The target is a beta-lactamase-inhibitor-like PepSY-like domain-containing protein from Bacteroidota.

Target sequence: MKMTILALVFATGFSTVALAQEKKEKNENVKVPAVVEQAFQKKHPNIKAKWEKEDGKYEAGFKQNGKKMSVLYTAAGTMEESEIEIAADQLPASVPQYITQHKLGPIKEAAKITKANGTVLYEAEVKSGDALFDVKGNFVTLKKD

Starting minibinder sequence: MKSAKELLDEIYQLALILIALKPNEKEEAKILLKELKKILKEFKKEYPELEDIYNQAIKFIEYYEKGEKEKAREAFKKLKEMVFDYLESN

Predicted structure:
């Protein structure tokens, strides 16, 4: 017998609070609108994504051809941007030059971001966050986490 | 005096810049190689217990200077692994 099961949950292993939240199904899975899932499967057939929800949008995380990728969708299923993992040595040299000159620490991971309008950014992960650079390798911003 | 983490950060970042340079940027490569060798001399003196990382950085430099680009990339990838293993453990 476990006091934790009886005493704290109370009431309550059945409590309305606990029952409103099915813990097993809420493990890391997001309820994705059908239109978003359909848009993803049309573009990426037979790929299972891990979904996250943020600010009313849905991000599919997956691997394709051995590279980490993500795609961001609106709730209506419109793709807003995609991201693909790249090797840090595929960054324009001005990227690690800037990061070294500004002492942002070592680049751990890198990515190429493509927005729906065709805009391309390079992303370099450093200790303090994600440093973004334009397609020519010019610094844009540091997104602190 | 710089810590091992600071020196390793600099070593890794200089190697990354070198491998990312275009073939026509030879003068910049010479300057960066000189700086990298200077930092490695300090690193070996101050942190002899990290000789494995020093040796890997030297291997990168040797392939780079010989113009063996794919071998230099392989050595760089190994150097990155060793540096981040240290940074995550310390």
């Amino acid at each position: 017998m476990k006091m934790t099961i009886l005493a704290l949950v109370f009431a309550t292993g059945f409590s309305t609070v606990a029952l409103a939240q099915e813990k097993k199904e809420k493990n890391e899975n997001v309820k994705v609108p059908a239109v978003v899932e359909q848009a993803f499967q049309k573009k990426h057939p037979n790929i299972k994504a891990k979904w996250e929800k943020e600010d009313g949008k849905y991000e599919a995380g997956f691997k394709q051809n051995g590279k980490k990728m993500s795609v961001l969708y609106t709730a209506a299923g419109t793709m807003e941007e995609s991201e693909i993992e790249i090797a840090a040595d595929q960054l324009p040299a001005s990227v690690p030059q800037y990061i070294t000159q500004h002492k942002l620490g070592p680049i751990k991971e890198a990515a190429k971001i493509t927005k729906a309008n065709g805009t391309v950014l390079y992303e370099a992960e450093v200790k303090s966050g994600d440093a973004l650079f334009d397609v020519k390798g010019n610094f844009v911003t540091l997104k602190k986490d | 005096m710089k810590s091992a983490k600071e020196l390793l950060d600099e070593i890794y970042q200089l190697a990354l810049i070198l491998i990312a340079l275009k073939p026509n940027e030879k003068e910049e490569a010479k300057i960066l190689l000189k700086e990298l060798k200077k930092i490695l001399k300090e690193f070996k003196k101050e942190y002899p217990e990290l000789e494995d990382i020093y040796n890997q950085a030297i291997k990168f430099i040797e392939y780079y200077e010989k113009g063996e680009k794919e071998k230099a990339r392989e050595a760089f990838k190994k150097l990155k692994e060793m540096v981040f293993d240290y940074l995550e453990s310390n």

All structures and binding changes reported here are predicted, not measured.

## Variant 1: Phe84Trp

The edit is Phe84Trp, and predicted affinity worsens sharply relative to the starting design, which remains the parent sequence. Phe84, on binder helix 4, rests against target Pro106 and Lys108. The variant has no reliable pose, possibly because the larger indole ring does not fit there.

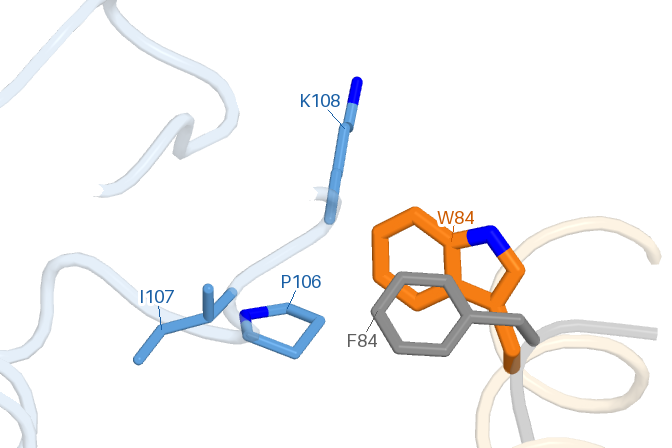
Phe84Trp beside target Pro106, Ile107 and Lys108, with the old side chain gray, the new one orange and target residues blue. Here and below, any dashes link polar atoms that lie close in one sampled model; only those that persist from model to model count as bonds in the text.

## Variant 2: Leu16His

Incorporating Leu16His is expected to reduce affinity greatly. Leu16, on binder helix 1, fits against target Ala88, Asp89, Pro96 and Ile107. Histidine's contacts are uncertain, but a flat, polar ring probably suits this largely nonpolar patch poorly.

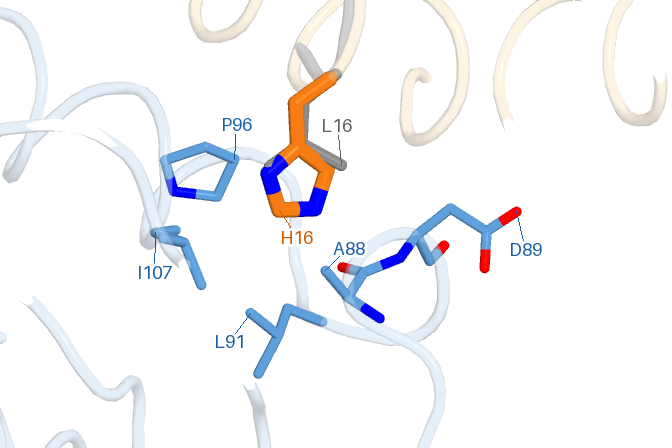
Leu16His overlaid on the parent pose, with target Ala88, Asp89, Pro96 and Ile107.

## Variant 3: Arg73Pro

With Arg73Pro, the modelled complex seems far more loosely bound. Arg73, on binder helix 4, forms a salt bridge with target Asp89. No dependable pose emerges, but proline cannot donate a hydrogen bond and tends to distort helices, and either property could contribute.

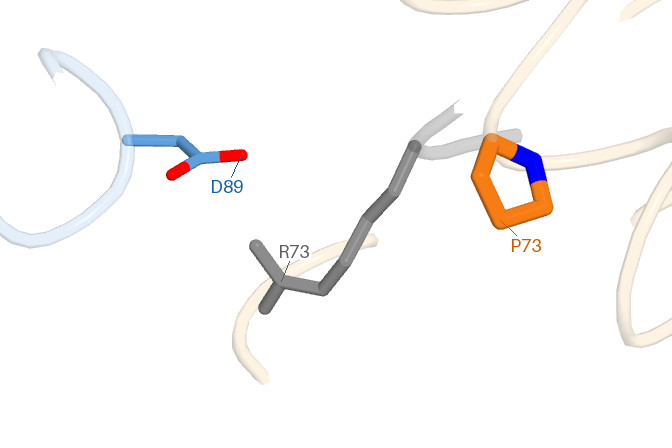
Arg73Pro beside target Asp89.

## Variant 4: Gln13Lys

Against the target, the Gln13Lys variant is predicted to perform far worse than the parent sequence. Gln13, on binder helix 1, touches target Thr100 and Pro106 and hydrogen-bonds to Thr100 and the Ile107 backbone. The variant's pose is unresolved. A neutral amide both donates and accepts hydrogen bonds, a role that charged, donor-only lysine may be unable to fill.

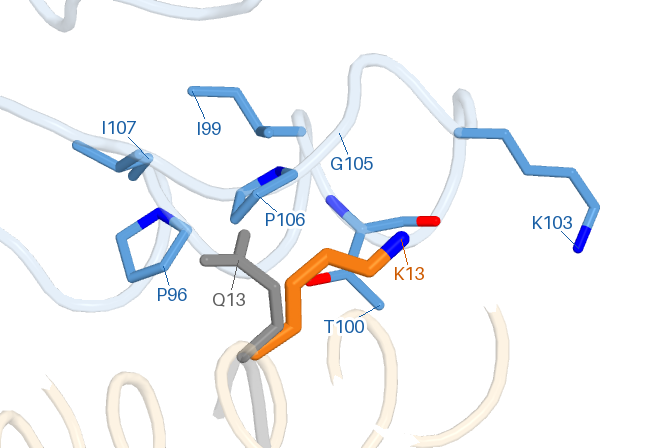
Gln13Lys overlaid on the parent pose, with target Thr100, Lys103, Pro106 and Ile107.

## Variant 5: Ile19Ala

Ile19Ala, within binder helix 1, strongly favors predicted binding and enters the parent sequence. Ile19 lies against target Asp89, whereas alanine only grazes it. Binder Ala20, Arg73 and Phe76 now pack against Asp89, which suggests that the branched isoleucine holds these neighbors away.

The gain comes despite losses elsewhere: binder Asp9 leaves target Gly105, and binder Gln13 loses its contact with target Pro106 and its hydrogen bond to the Ile107 backbone.

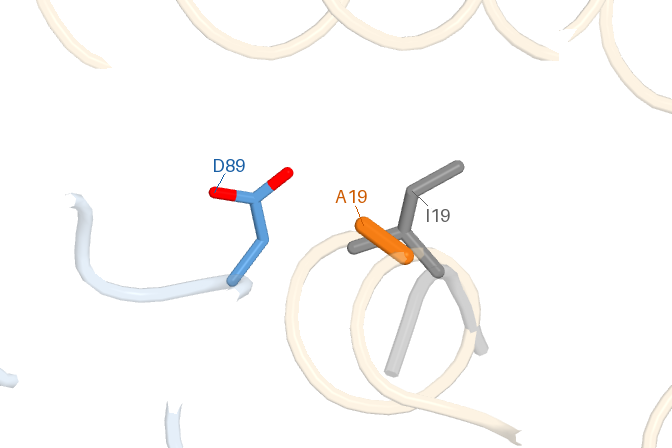
Ile19Ala beside target Asp89.

## Variant 6: Phe84Tyr

The edit is Phe84Tyr, and computed affinity falls steeply. In the parent sequence, binder Phe84 now covers target Pro106, Ile107 and Lys108. The variant cannot be placed reliably, and the added hydroxyl may be hard to accommodate against this stretch.

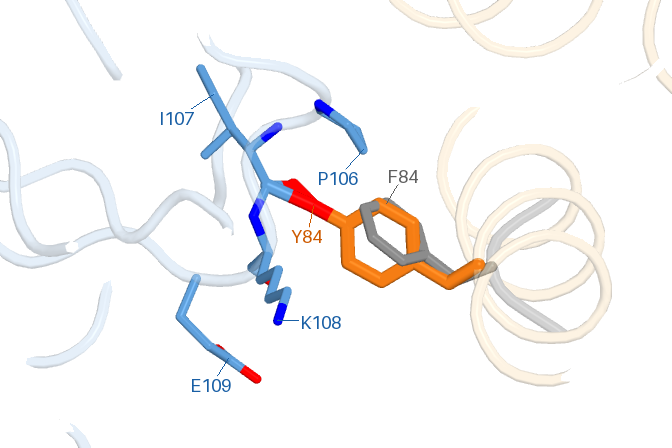
Phe84Tyr beside target Pro106, Ile107, Lys108 and Glu109.

## Variant 7: Ile17Ala

Incorporating Ile17Ala is predicted to reduce affinity. Ile17, on binder helix 1, spans Pro96 and Gln97 of a target helix, while alanine reaches only Pro96, so lost coverage is a plausible cause. The Asp9 and Gln13 contacts lost with Ile19Ala return, but binder Gln13 and Phe84 stop packing against target Thr100 and Ile107, respectively.

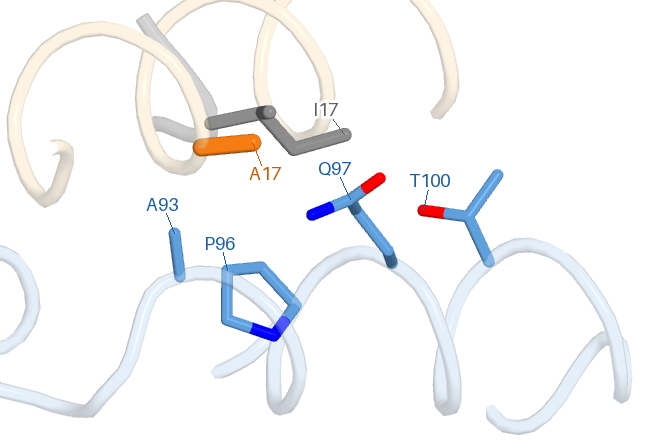
Ile17Ala beside target Ala93, Pro96, Gln97 and Thr100.

## Variant 8: Lys80Asp

With Lys80Asp, the predicted complex seems much more loosely bound. Lys80, on binder helix 4, hydrogen-bonds to the backbone of target Lys108. The new contacts are uncertain, but aspartate is short, lacks a side-chain donor and may be repelled by nearby target Glu109.

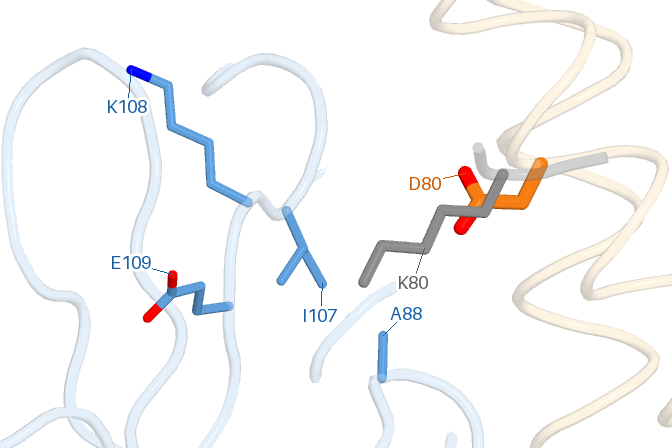
Lys80Asp beside target Ala88, Ile107, Lys108 and Glu109.

## Variant 9: Arg73His

Against the target, the Arg73His variant is computed to perform better than the parent sequence, and replaces it. Binder Arg73 both packs against target Asp89 and pairs with its charge, whereas histidine makes a hydrogen bond to it. The salt bridge therefore appears dispensable, and a compact donor with less flexibility to lose may suit this loop residue better.

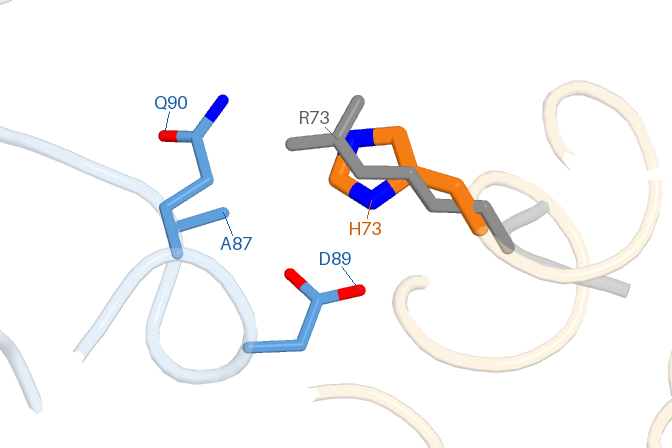
Arg73His beside target Ala87, Asp89 and Gln90.

## Variant 10: Leu16Met

Leu16Met, within binder helix 1, strongly disfavors modelled binding. Leucine contacts target Ala88, Asp89, Pro96 and Ile107, while methionine yields no trustworthy pose. Since both polar histidine and nonpolar methionine fare badly, the patch probably depends on leucine's branched shape as well as its hydrophobicity.

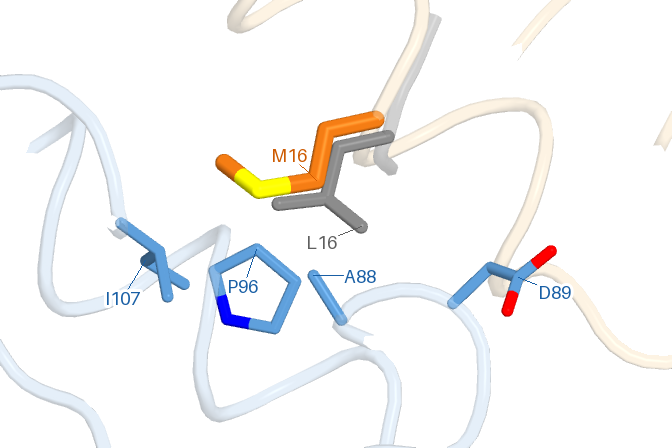
Leu16Met beside target Ala88, Asp89, Pro96 and Ile107.

## Variant 11: Glu88Gln

The edit is Glu88Gln, and predicted affinity worsens. Glu88, on binder helix 4, forms a salt bridge with target Lys108, which glutamine scarcely reaches. Packing is also lost between binder Lys80 and target Lys108, and between binder Phe84 and target Ile107. Glutamate and glutamine are similar in size, so the missing charge is the likely cause.

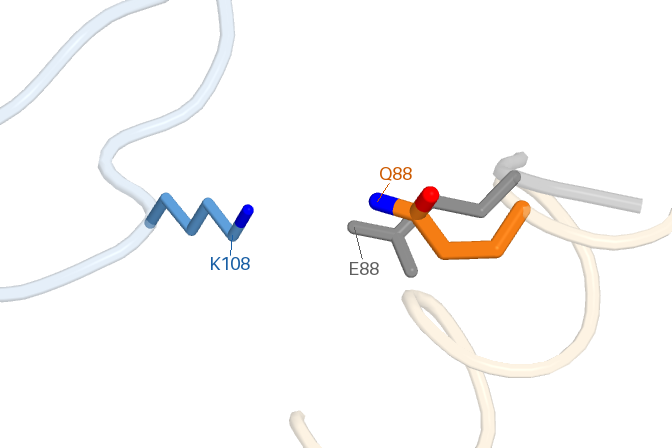
Glu88Gln beside target Lys108.

## Variant 12: Asp9Ser

Incorporating Asp9Ser is expected to boost affinity, and the edit joins the parent sequence. Asp9, on binder helix 1, only brushes target Pro106, whereas serine settles against it. Binder Tyr12 gains packing with target Ile107. Binder Gln13 recovers its contact with target Pro106 and its bond to the Ile107 backbone, though it stops packing against Thr100. A small, neutral side chain may let the helix sit closer to this target loop.

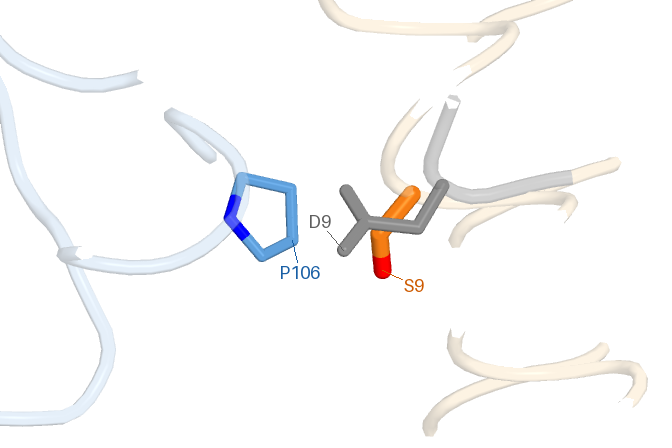
Asp9Ser beside target Pro106.

## Variant 13: Phe84Asp

With Phe84Asp, the computed complex seems far more loosely bound. The edit removes the binder ring that covers target Pro106, Ile107 and Lys108, and leaves the pose uncertain. A carboxylate could in principle pair with Lys108, but apparently cannot replace that broad nonpolar contact.

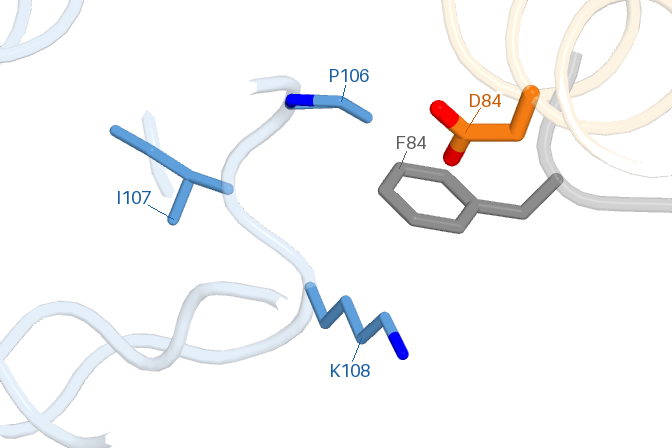
Phe84Asp beside target Pro106, Ile107 and Lys108.

## Variant 14: Ile17His

Against the target, the Ile17His variant is predicted to perform about on par with the parent sequence, which keeps isoleucine. Histidine preserves the contacts with target Pro96 and Gln97 and also reaches Ala93. Taken with Ile17Ala, this suggests that bulk matters more than hydrophobicity at binder position 17.

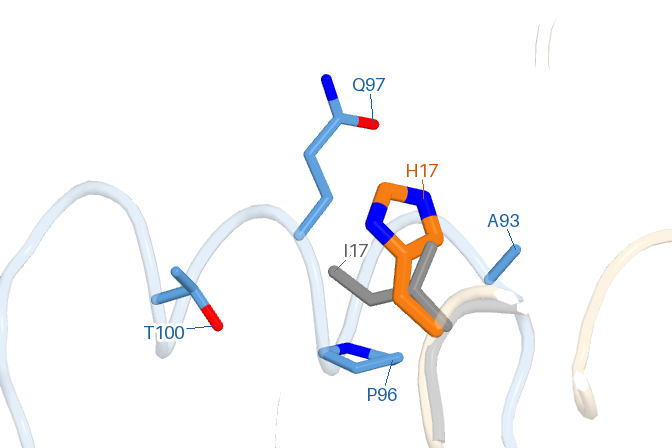
Ile17His beside target Ala93, Pro96, Gln97 and Thr100.

## Variant 15: Phe84Asn

Phe84Asn, within binder helix 4, heavily disfavors predicted binding. Phenylalanine's packing against target Pro106, Ile107 and Lys108 gives way to an unresolved interface. Asparagine is neutral yet fares badly like aspartate, which points to loss of the ring rather than charge alone.

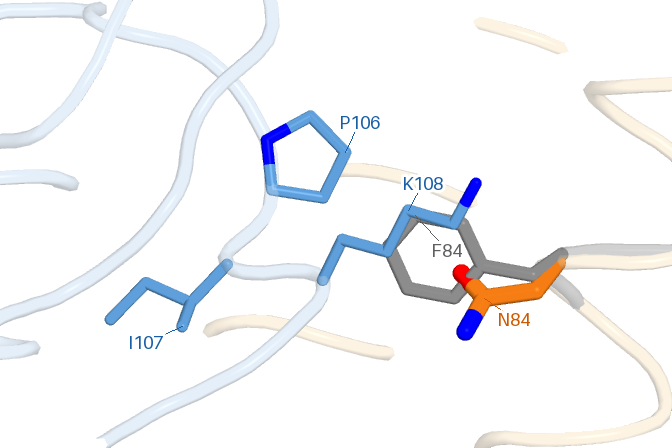
Phe84Asn overlaid on the parent pose, with target Pro106, Ile107 and Lys108.

## Variant 16: Gln13Tyr

The edit is Gln13Tyr, and modelled affinity drops sharply. Binder Gln13 lies against target Pro106 while linking Thr100 and the Ile107 backbone through hydrogen bonds. Tyrosine gives no reliable pose, and its rigid ring, like lysine's charged chain, probably cannot reproduce the amide's geometry.

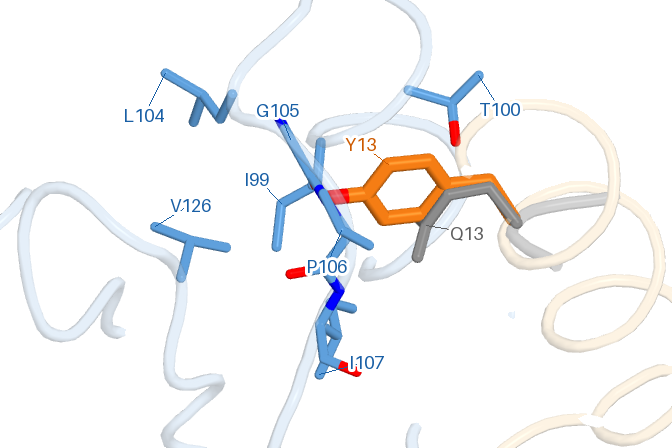
Gln13Tyr overlaid on the parent pose, with target Ile99, Thr100, Pro106 and Ile107.

## Variant 17: Phe84Tyr

Incorporating Phe84Tyr, now in a parent sequence that also carries Arg73His and Asp9Ser, is again predicted to reduce affinity greatly. This time tyrosine retains phenylalanine's packing against target Pro106, Ile107 and Lys108, and adds hydrogen bonds to their backbone. These contacts do not explain the loss, although stripping water from the hydroxyl may cost more than the bonds return.

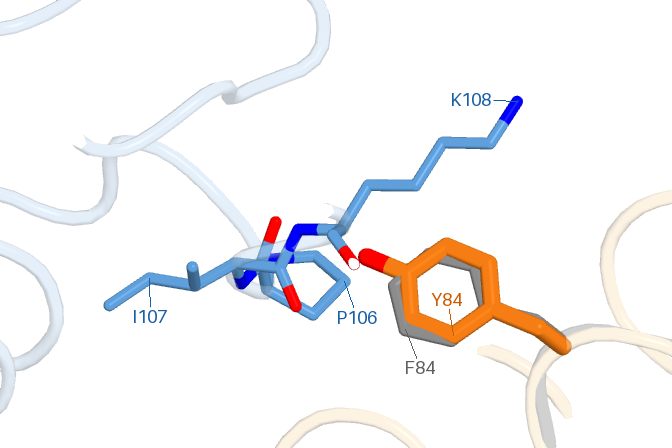
Phe84Tyr beside target Pro106, Ile107 and Lys108.

## Final design and target preferences

The best design overall is variant 12, which combines Ile19Ala, Arg73His and Asp9Ser. It is predicted to bind far better than the starting design, and its interface is modelled with confidence.

Final sequence: MKSAKELLSEIYQLALILAALKPNEKEEAKILLKELKKILKEFKKEYPELEDIYNQAIKFIEYYEKGEKEKAHEAFKKLKEMVFDYLESN

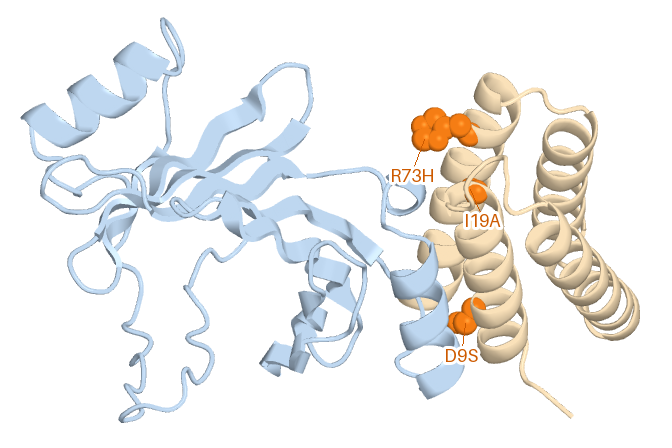
The final complex, with the target pale blue, the binder pale orange and the side chains changed by Asp9Ser, Ile19Ala and Arg73His as orange spheres.

The predictions favor a binder that meets this target with closely fitted nonpolar side chains on helices 1 and 4. Leucine is preferred at binder position 16, against target Ala88, Asp89, Pro96 and Ile107, and phenylalanine at 84, across target Pro106 to Lys108. Position 17 appears to need enough bulk to span target Pro96 and Gln97, which isoleucine or histidine supplies.

Around these, the favored polar residues are binder Gln13 for target Thr100 and the Ile107 backbone, binder His73 for target Asp89, binder Lys80 for the target Lys108 backbone and a salt bridge to Glu109, and binder Glu88 for the charge of target Lys108. Small side chains, serine at binder position 9 and alanine at 19, seem to let their neighbors close in. Binder Tyr12, Ala20 and Phe76 also contact the target, but no variant tests them.

The predictions argue against enlarging, shrinking or hydroxylating the ring at binder position 84, reshaping Leu16 even conservatively, or replacing Gln13 with lysine or tyrosine. They also disfavor alanine at 17, a bulky isoleucine at 19, proline at 73, reversing the charge at 80 and neutralizing it at 88.